Side-chain replacements in a minibinder against a Ligilactobacillus metallo-endopeptidase

The starting design was a 69-residue minibinder that sat with its first and third helices against its target, an ImmA/IrrE family metallo-endopeptidase from Ligilactobacillus. All structures and binding effects here were model predictions, and experiments might show something different.

Target sequence: MYYEQEDVLDYLLSICKKKHIKCFWPSSLDPHTPPTALPSKRRIVMNPNWHNQIAIPFQLAHEMAHILNGDDTNWIRYYQGTYRGESKLEYNTNKTAIRILLSYFGTDDIVYNPISFMNSFAIPSYLGSAVSEELGAYCYGVKDKINFDSIY

Starting design: MSKEEILELADFTVYLGDEQARFFNEEQKERSRKIKERLKELDKYSLEEQSEKVQIYVAEMFKIDYEDQ

Here is the predicted structure of the unmutated complex.
Amino acid sequence: MYYEQEDVLDYLLSICKKKHIKCFWPSSLDPHTPPTALPSKRRIVMNPNWHNQIAIPFQLAHEMAHILNGDDTNWIRYYQGTYRGESKLEYNTNKTAIRILLSYFGTDDIVYNPISFMNSFAIPSYLGSAVSEELGAYCYGVKDKINFDSIY
Amino acid sequence: MSKEEILELADFTVYLGDEQARFFNEEQKERSRKIKERLKELDKYSLEEQSEKVQIYVAEMFKIDYEDQ
């Protein structure tokens, strides 16, 4: 699947602007410092130095999903490594993130190939079921696309 | 970075440090406290120095959180 990373990031940031989400890109973070969201303040800190640059669009979509789904500040605690989030909350966050990425593409511009989609965005293999579900619904379903004018 | 962006990032990072301090050991709490003091005192530097320093201090704060993984 072909895409320009800059175009996907610009699209995601336009959603952030519409939804009053501020993103910071500090230049001095360690390459292994993960991104962080603070949903109560509607702020995201991304790491432009992340060691796997292909993952950055999915990372941003994931942090956006925390805010758009209305998660609370307990998420920062889980993200910082001593807790895992509840699997249901994290699963829903990742499904929303996948939907956000899919909304960049036209339905005629994407085919049902979960492995190719995951490789294109460096989506972790444990999310294979979520990608298959969301991509299947996007390619074949009658389900509504995410409408960012109506999501809160 | 604009002055507004510097202040927002600094304020956000102080808030983050406050929210996470209960998970820090005593050494990490002291490091966090010193970083927060530096973030609150950026206005004594030129705008260019503030932009450079805020990014260094943010990186130092996030490093404390990274160490707990």

Helix 1 lay across the target's strands. The binder's Glu5 and Glu8 formed salt bridges with target Lys22 and Arg43, respectively, while Glu8 and Leu9 rested on target Phe24. Binder Phe12 covered target Leu38, Arg43 and Val45, and binder Tyr15 met target Leu38 and Lys41. Farther along, the binder's Gln20 and Phe23 reached target Gln80 and Arg77.

Helix 3 mainly followed a target loop. Its Gln55 hydrogen-bonded to target Ser27, and its Val58, Ala59, Phe62 and Tyr66 lined the stretch from target Pro26 to Pro34. Each mutant was made from, and compared with, the best design up to that point, called the parent sequence.

1. Arg22→Lys, in helix 1, left predicted binding essentially unchanged. Neither side chain made lasting contact with the target, and the positive charge was conserved, so the interface probably had little to respond to. The starting design remained the parent sequence.

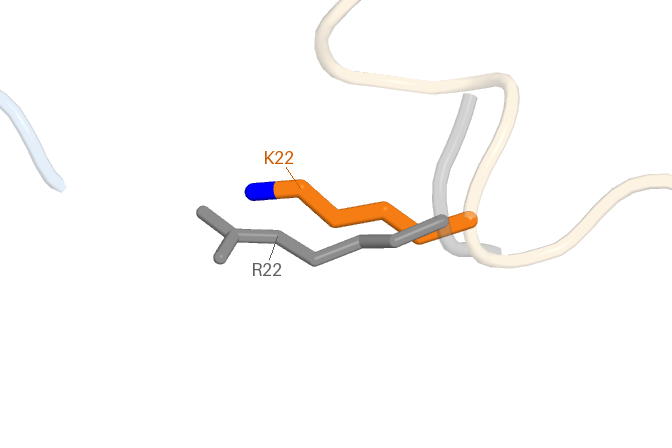
Arg22→Lys, with the old side chain in gray and the new in orange; target residues, blue in close-ups, were too distant to draw here. Throughout, dashed lines are the polar contacts of just the one model drawn; a bond that most other predictions lack is treated as absent in the text.

2. With Tyr66→Phe, in helix 3, the modelled interaction was about as strong as before. Both rings lay against target Pro34, which suggested that in this pose the ring supplied the contact and the hydroxyl added little. Tyrosine stayed.

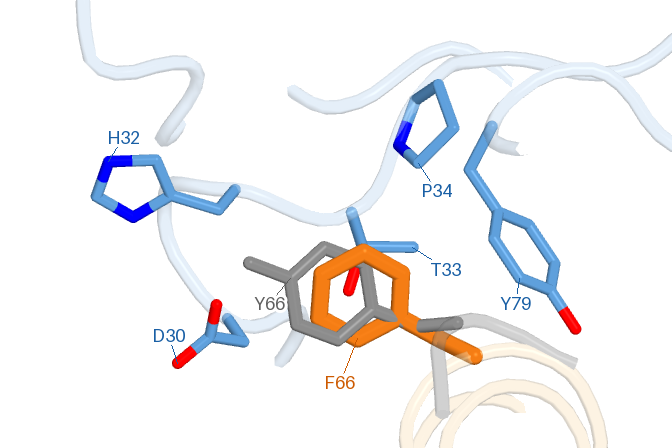
Tyr66→Phe beside target His32, Thr33, Pro34 and Tyr79.

3. The Leu9→Ser mutant was predicted to bind worse and was dropped. Leucine had given helix 1 a nonpolar contact with target Phe24, whereas with serine the binder could not be placed reliably. A small, polar side chain was probably a poor cover for that aromatic ring.

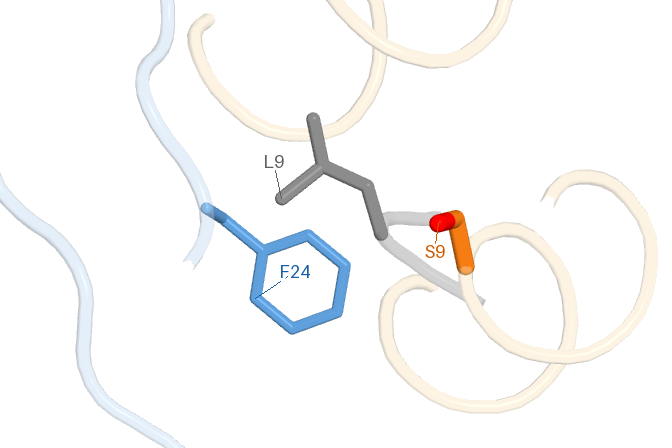
Leu9→Ser next to target Phe24.

4. Gln69→Met, at the binder's C-terminus, made no appreciable difference to predicted binding. Glutamine had no stable partner, while methionine settled against target Tyr79. A contact made from a presumably mobile chain end may have been worth little, and the replacement was not kept.

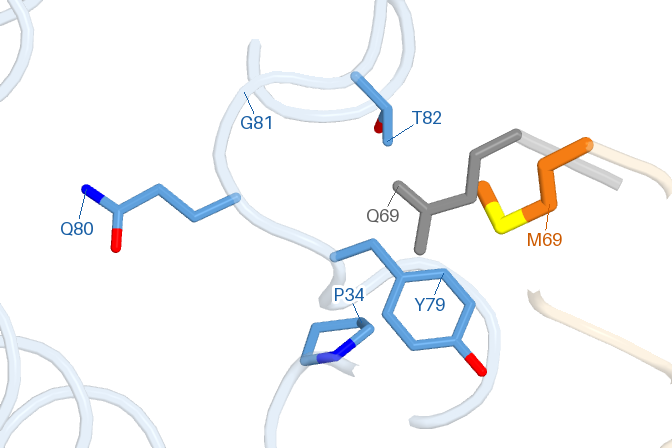
Gln69→Met near target Pro34, Tyr79 and Gln80.

5. After Gln20→Ser, in helix 1, predicted binding stayed level. The hydrogen bond to target Gln80 disappeared, but the binder shifted, and serine touched target Tyr78 and hydrogen-bonded to it. One set of polar contacts apparently made up for the other. The parent sequence kept glutamine.

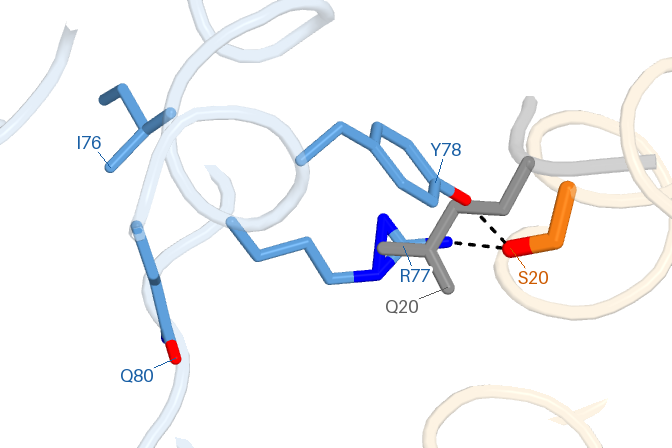
Gln20→Ser among target Ile76, Arg77, Tyr78 and Gln80.

6. Gln20→Tyr weakened the modelled interaction and was set aside. Where glutamine had bonded to target Gln80, tyrosine left the binder's position uncertain. Since serine had been tolerated, the likely difficulty was fitting a large, rigid ring against this helical part of the target.

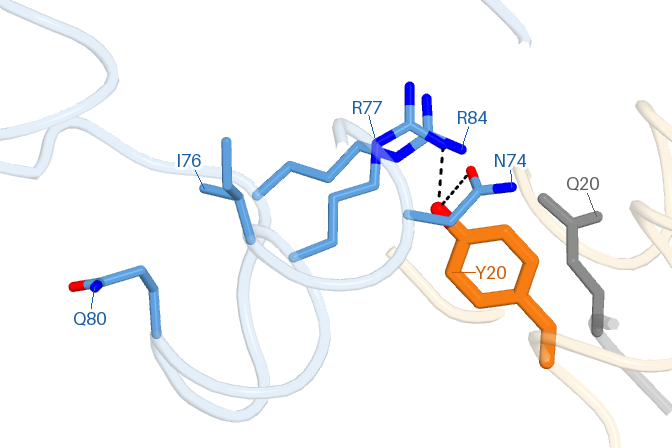
Gln20→Tyr with target Asn74, Arg77, Gln80 and Arg84.

7. Predicted binding was reduced by Glu8→Lys, in helix 1. Glutamate had leaned on target Phe24 and paired with target Arg43, and no dependable arrangement emerged for the mutant. Reversing the charge near target Arg43 and Lys22 plausibly turned attraction into repulsion. Glutamate was retained.

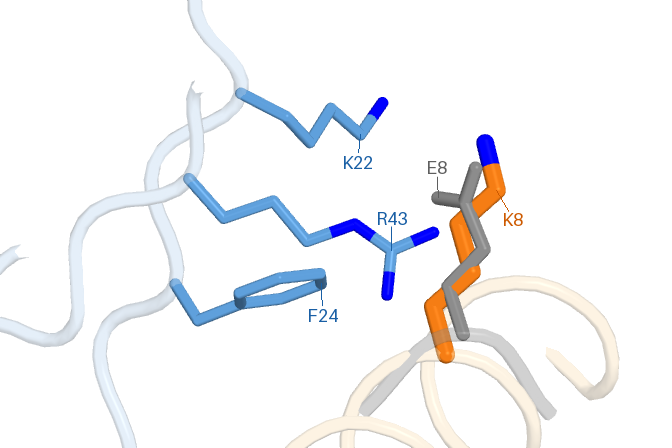
Glu8→Lys facing target Lys22, Phe24 and Arg43.

8. The mutant Glu5→Asp + Tyr15→Thr + Asp68→Asn was predicted to bind far better and became the parent sequence. In helix 1, Asp5 preserved the salt bridge to target Lys22 and also met target Phe24, while Thr15 touched target Leu38 and Lys41 as tyrosine had. In helix 3, Asn68 only grazed target Arg77, where aspartate had made no lasting contact. The binder also moved, giving its Asp11 a salt bridge to target Lys41, its Phe12 a contact with target Thr36, and its Glu19 a hydrogen bond to target Ser40. Shorter side chains may have let helix 1 seat more closely, but no replacement was tested alone, so the gain belonged to the set.

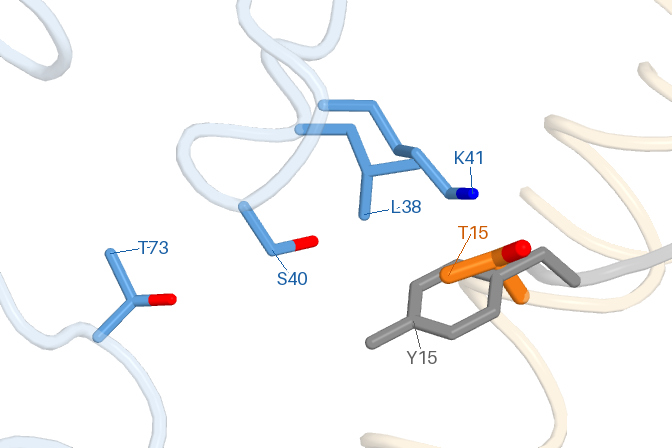
Tyr15→Thr beside target Leu38, Ser40, Lys41 and Thr73.

9. Gln55→Trp, in helix 3, made the modelled interaction much weaker and was discarded. In the parent sequence, glutamine lay against target Pro26 and Ser28 and hydrogen-bonded to the backbone of target Ser27 and Ser28. Tryptophan kept only the proline contact, and binder Glu8 came away from target Phe24. The bulky indole seemed unable to stand in for an amide along this loop.

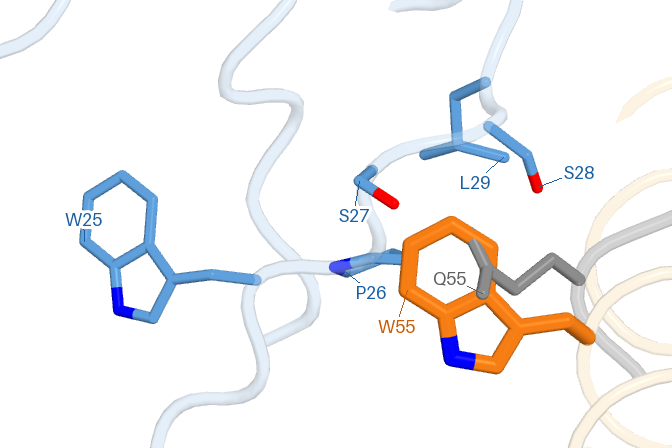
Gln55→Trp against target Trp25, Pro26, Ser27 and Ser28.

10. With Gln55→His, the binder was predicted to bind worse, so glutamine stayed. Histidine held on to target Pro26 and made a backbone hydrogen bond with target Ser28, but the bond to target Ser27 was gone. Its shorter, stiffer side chain probably imitated glutamine only in part, which would fit a milder loss than tryptophan's.

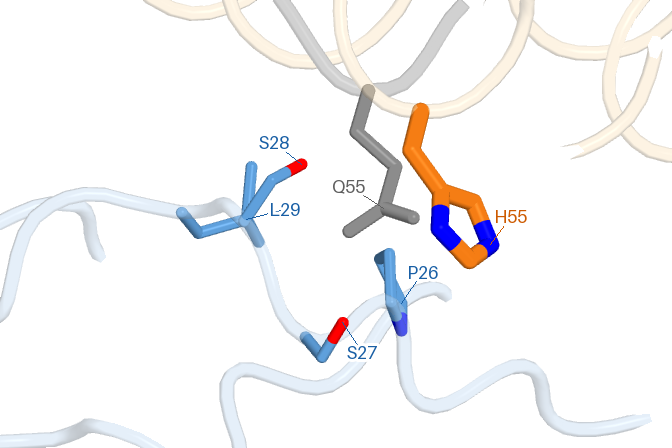
Gln55→His alongside target Pro26, Ser27, Ser28 and Leu29.

11. Phe62→Leu, in helix 3, improved predicted binding and was carried forward. Phenylalanine had contacted target Thr33, Thr36 and Val45. Leucine kept both threonines and exchanged the valine for target Leu29. The position remained hydrophobic, so the benefit probably came from shape, with a smaller, branched side chain fitting the loop better than a flat ring.

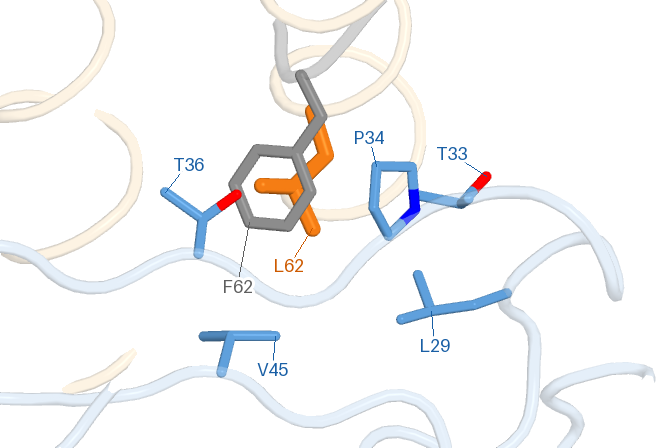
Phe62→Leu amid target Leu29, Thr33, Thr36 and Val45.

12. Leu9→Trp sharply reduced predicted binding and was not adopted. Tryptophan still reached target Phe24, as leucine had, but the surroundings suffered. Binder Asp5 lost its salt bridge to target Lys22, binder Glu8 left target Phe24, and binder Gln55 lost its backbone hydrogen bond with target Ser28. The large ring may have wedged the surfaces apart.

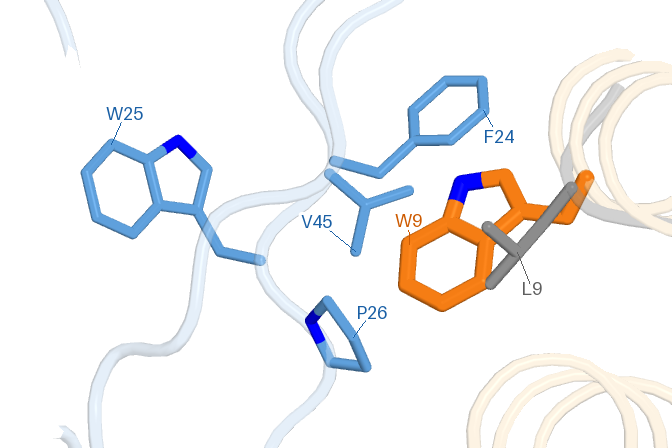
Leu9→Trp near target Phe24, Trp25, Pro26 and Val45.

13. The Phe23→Tyr mutant was predicted to bind about as well as the parent sequence, which stayed in place. Either ring, projecting from helix 1, rested on target Arg77. Aromatic faces pair well with arginine, and the added hydroxyl appeared to offer nothing further.

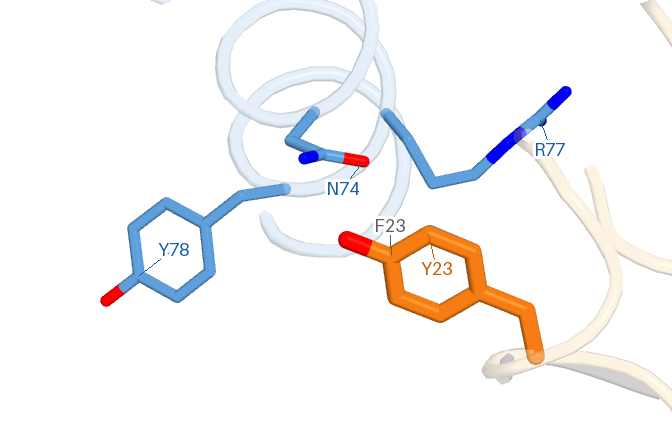
Phe23→Tyr by target Asn74, Arg77 and Tyr78.

14. Glu19→Asn, in helix 1, had no clear effect on the modelled interaction and was not kept. Glutamate's hydrogen bonds to target Ser40 and Thr73 gave way to glancing contacts with target Leu38, Thr73 and Asn74, and binder Gln55 lost its bond to target Ser28. These bonds may have added little, as often happens where water competes for the same groups.

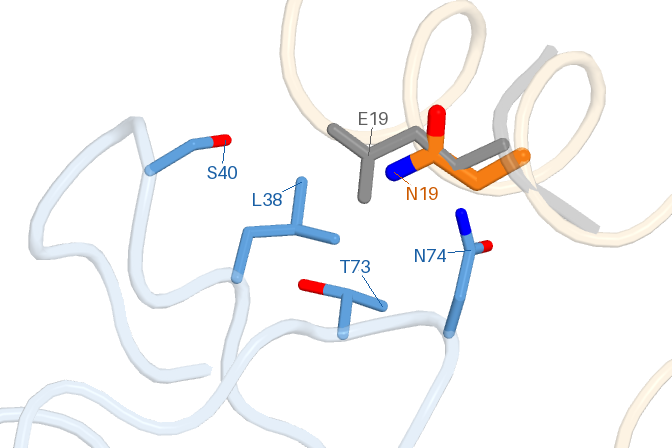
Glu19→Asn with target Leu38, Ser40, Thr73 and Asn74.

15. After Leu9→Tyr, the modelled interaction got weaker, and leucine remained. Tyrosine kept the contact with target Phe24 and extended to target Pro26, but binder Val58 lost its own hold on that proline, and binder Gln55 its bond to target Ser28. Together with serine and tryptophan, this suggested a space suited to a medium-sized nonpolar side chain.

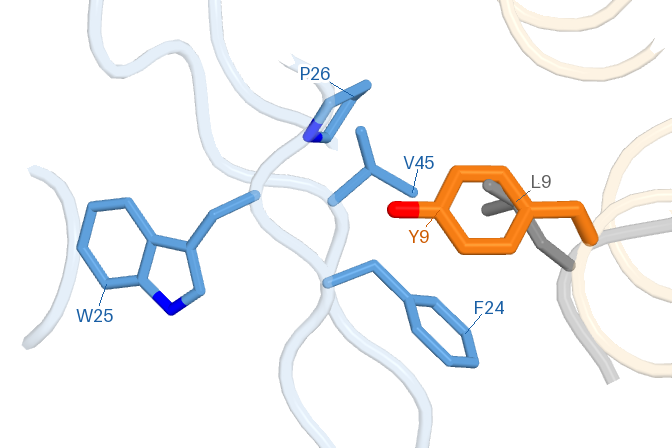
Leu9→Tyr next to target Phe24, Trp25 and Pro26.

16. Glu8→Trp + Glu19→Leu + Ile56→Asn was predicted to bind far worse and was dropped. Trp8 spread over target Lys22, Phe24, Arg43 and Val45 but could not form glutamate's salt bridges to the lysine and arginine. Leu19 met target Trp75 and Tyr79 in place of Ser40 and Thr73, and Asn56, in helix 3, lost isoleucine's faint contact with target Ser28. The binder shifted, gaining contacts with target Phe24 and Ile76, while its Gln20 and Asp65 parted from target Arg77. Losing the charge at position 8 was a plausible contributor, given the lysine mutant, but the three effects could not be separated.

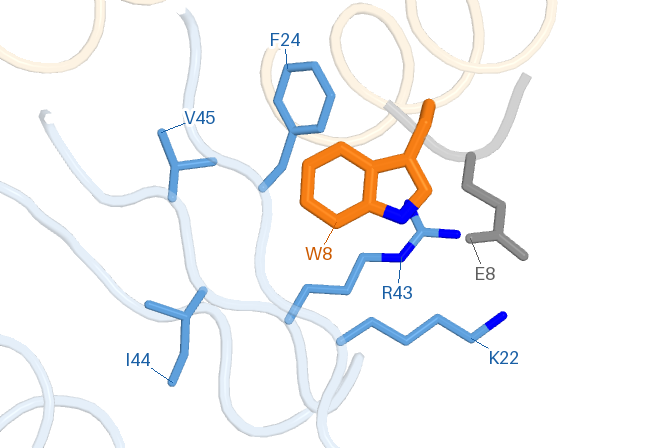
Glu8→Trp among target Lys22, Phe24, Arg43 and Val45.

17. Asp65→Tyr, in helix 3, strengthened the modelled interaction and entered the parent sequence. Aspartate had formed a salt bridge with target Arg77, whereas tyrosine merely brushed that residue and target Thr36, so the local contacts did not explain the gain. Elsewhere, the binder's Glu8 and Asp11 made new contacts with target Arg43, and its Tyr66 with target Thr33, although some contacts with target Lys22, Ser28 and Arg77 lapsed. The benefit may have been indirect.

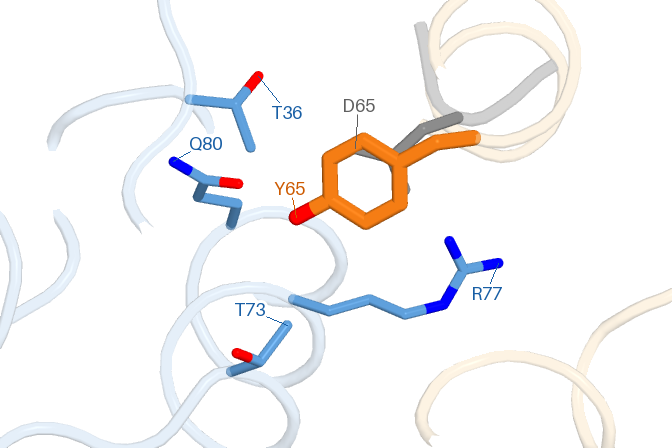
Asp65→Tyr near target Thr36, Thr73, Arg77 and Gln80.

18. With Arg22→Pro + Tyr65→Val + Tyr66→His, predicted binding was effectively unchanged, and the parent sequence stood. Pro22 lost arginine's marginal contact with target Asn74, while Val65 traded tyrosine's light contacts for a backbone hydrogen bond with target Arg77. His66 kept target Pro34 and the hydrogen bond to target Thr36, but let go of target Thr33 and Pro35. The binder's Leu16 and Leu62 picked up target Thr36 and Val45, respectively. Gains and losses may have cancelled.

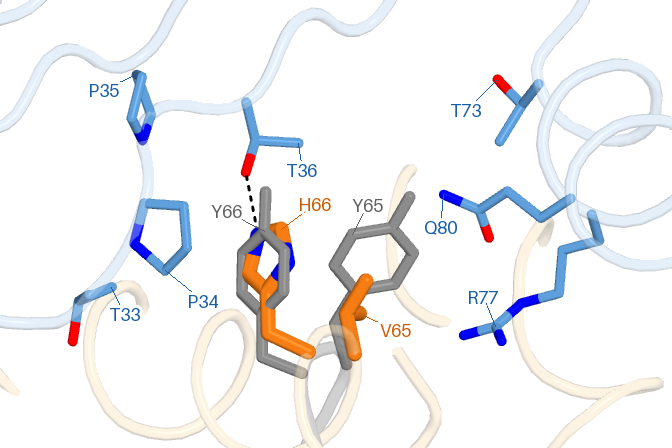
Tyr65→Val + Tyr66→His beside target Thr33, Pro34, Thr36 and Arg77.

The best design overall carried Glu5→Asp + Tyr15→Thr + Phe62→Leu + Asp65→Tyr + Asp68→Asn. It was predicted to bind far better than the starting design, and its interface was modelled with confidence.

Final design: MSKEDILELADFTVTLGDEQARFFNEEQKERSRKIKERLKELDKYSLEEQSEKVQIYVAEMLKIYYENQ

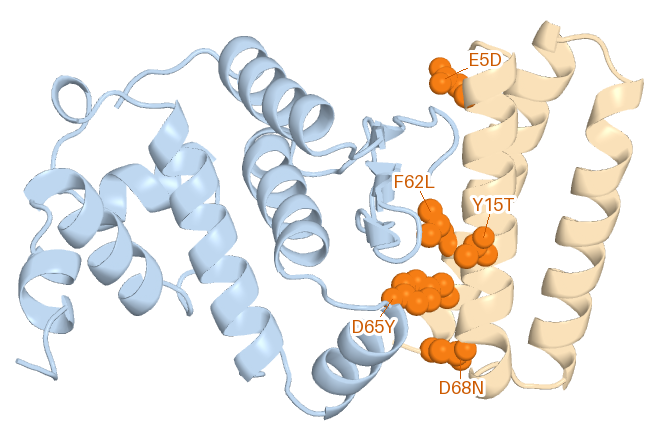
The final complex, with the target in pale blue, the binder in pale orange and the side chains that differed from the start as orange spheres.

On helix 1, the predictions favored acidic side chains at binder positions 5, 8 and 11, facing target Lys22, Lys41 and Arg43. Beside them ran a nonpolar strip, with binder Leu9 on target Phe24 and binder Phe12, which was never varied, over target Leu38 and Val45. A compact threonine at position 15 was favored as part of a set. Toward the end of the helix, position 20 accepted glutamine or serine, and position 23 accepted either phenylalanine or tyrosine against target Arg77.

On helix 3, the predictions favored glutamine at position 55 to hydrogen-bond with target Ser27, followed by modest hydrophobic side chains along the target loop: the unvaried Val58 and Ala59, and leucine over phenylalanine at 62. Every residue tried at 66 set a ring against target Pro34. Tyrosine was preferred to aspartate at 65, although a combination containing valine there did about as well.

The things to avoid, by these predictions, were a positive charge at binder position 8, a small polar or large aromatic residue at 9, tyrosine at 20, and rings in place of the amide at 55. Extra bulk at these sites did not pay, even when it added a contact.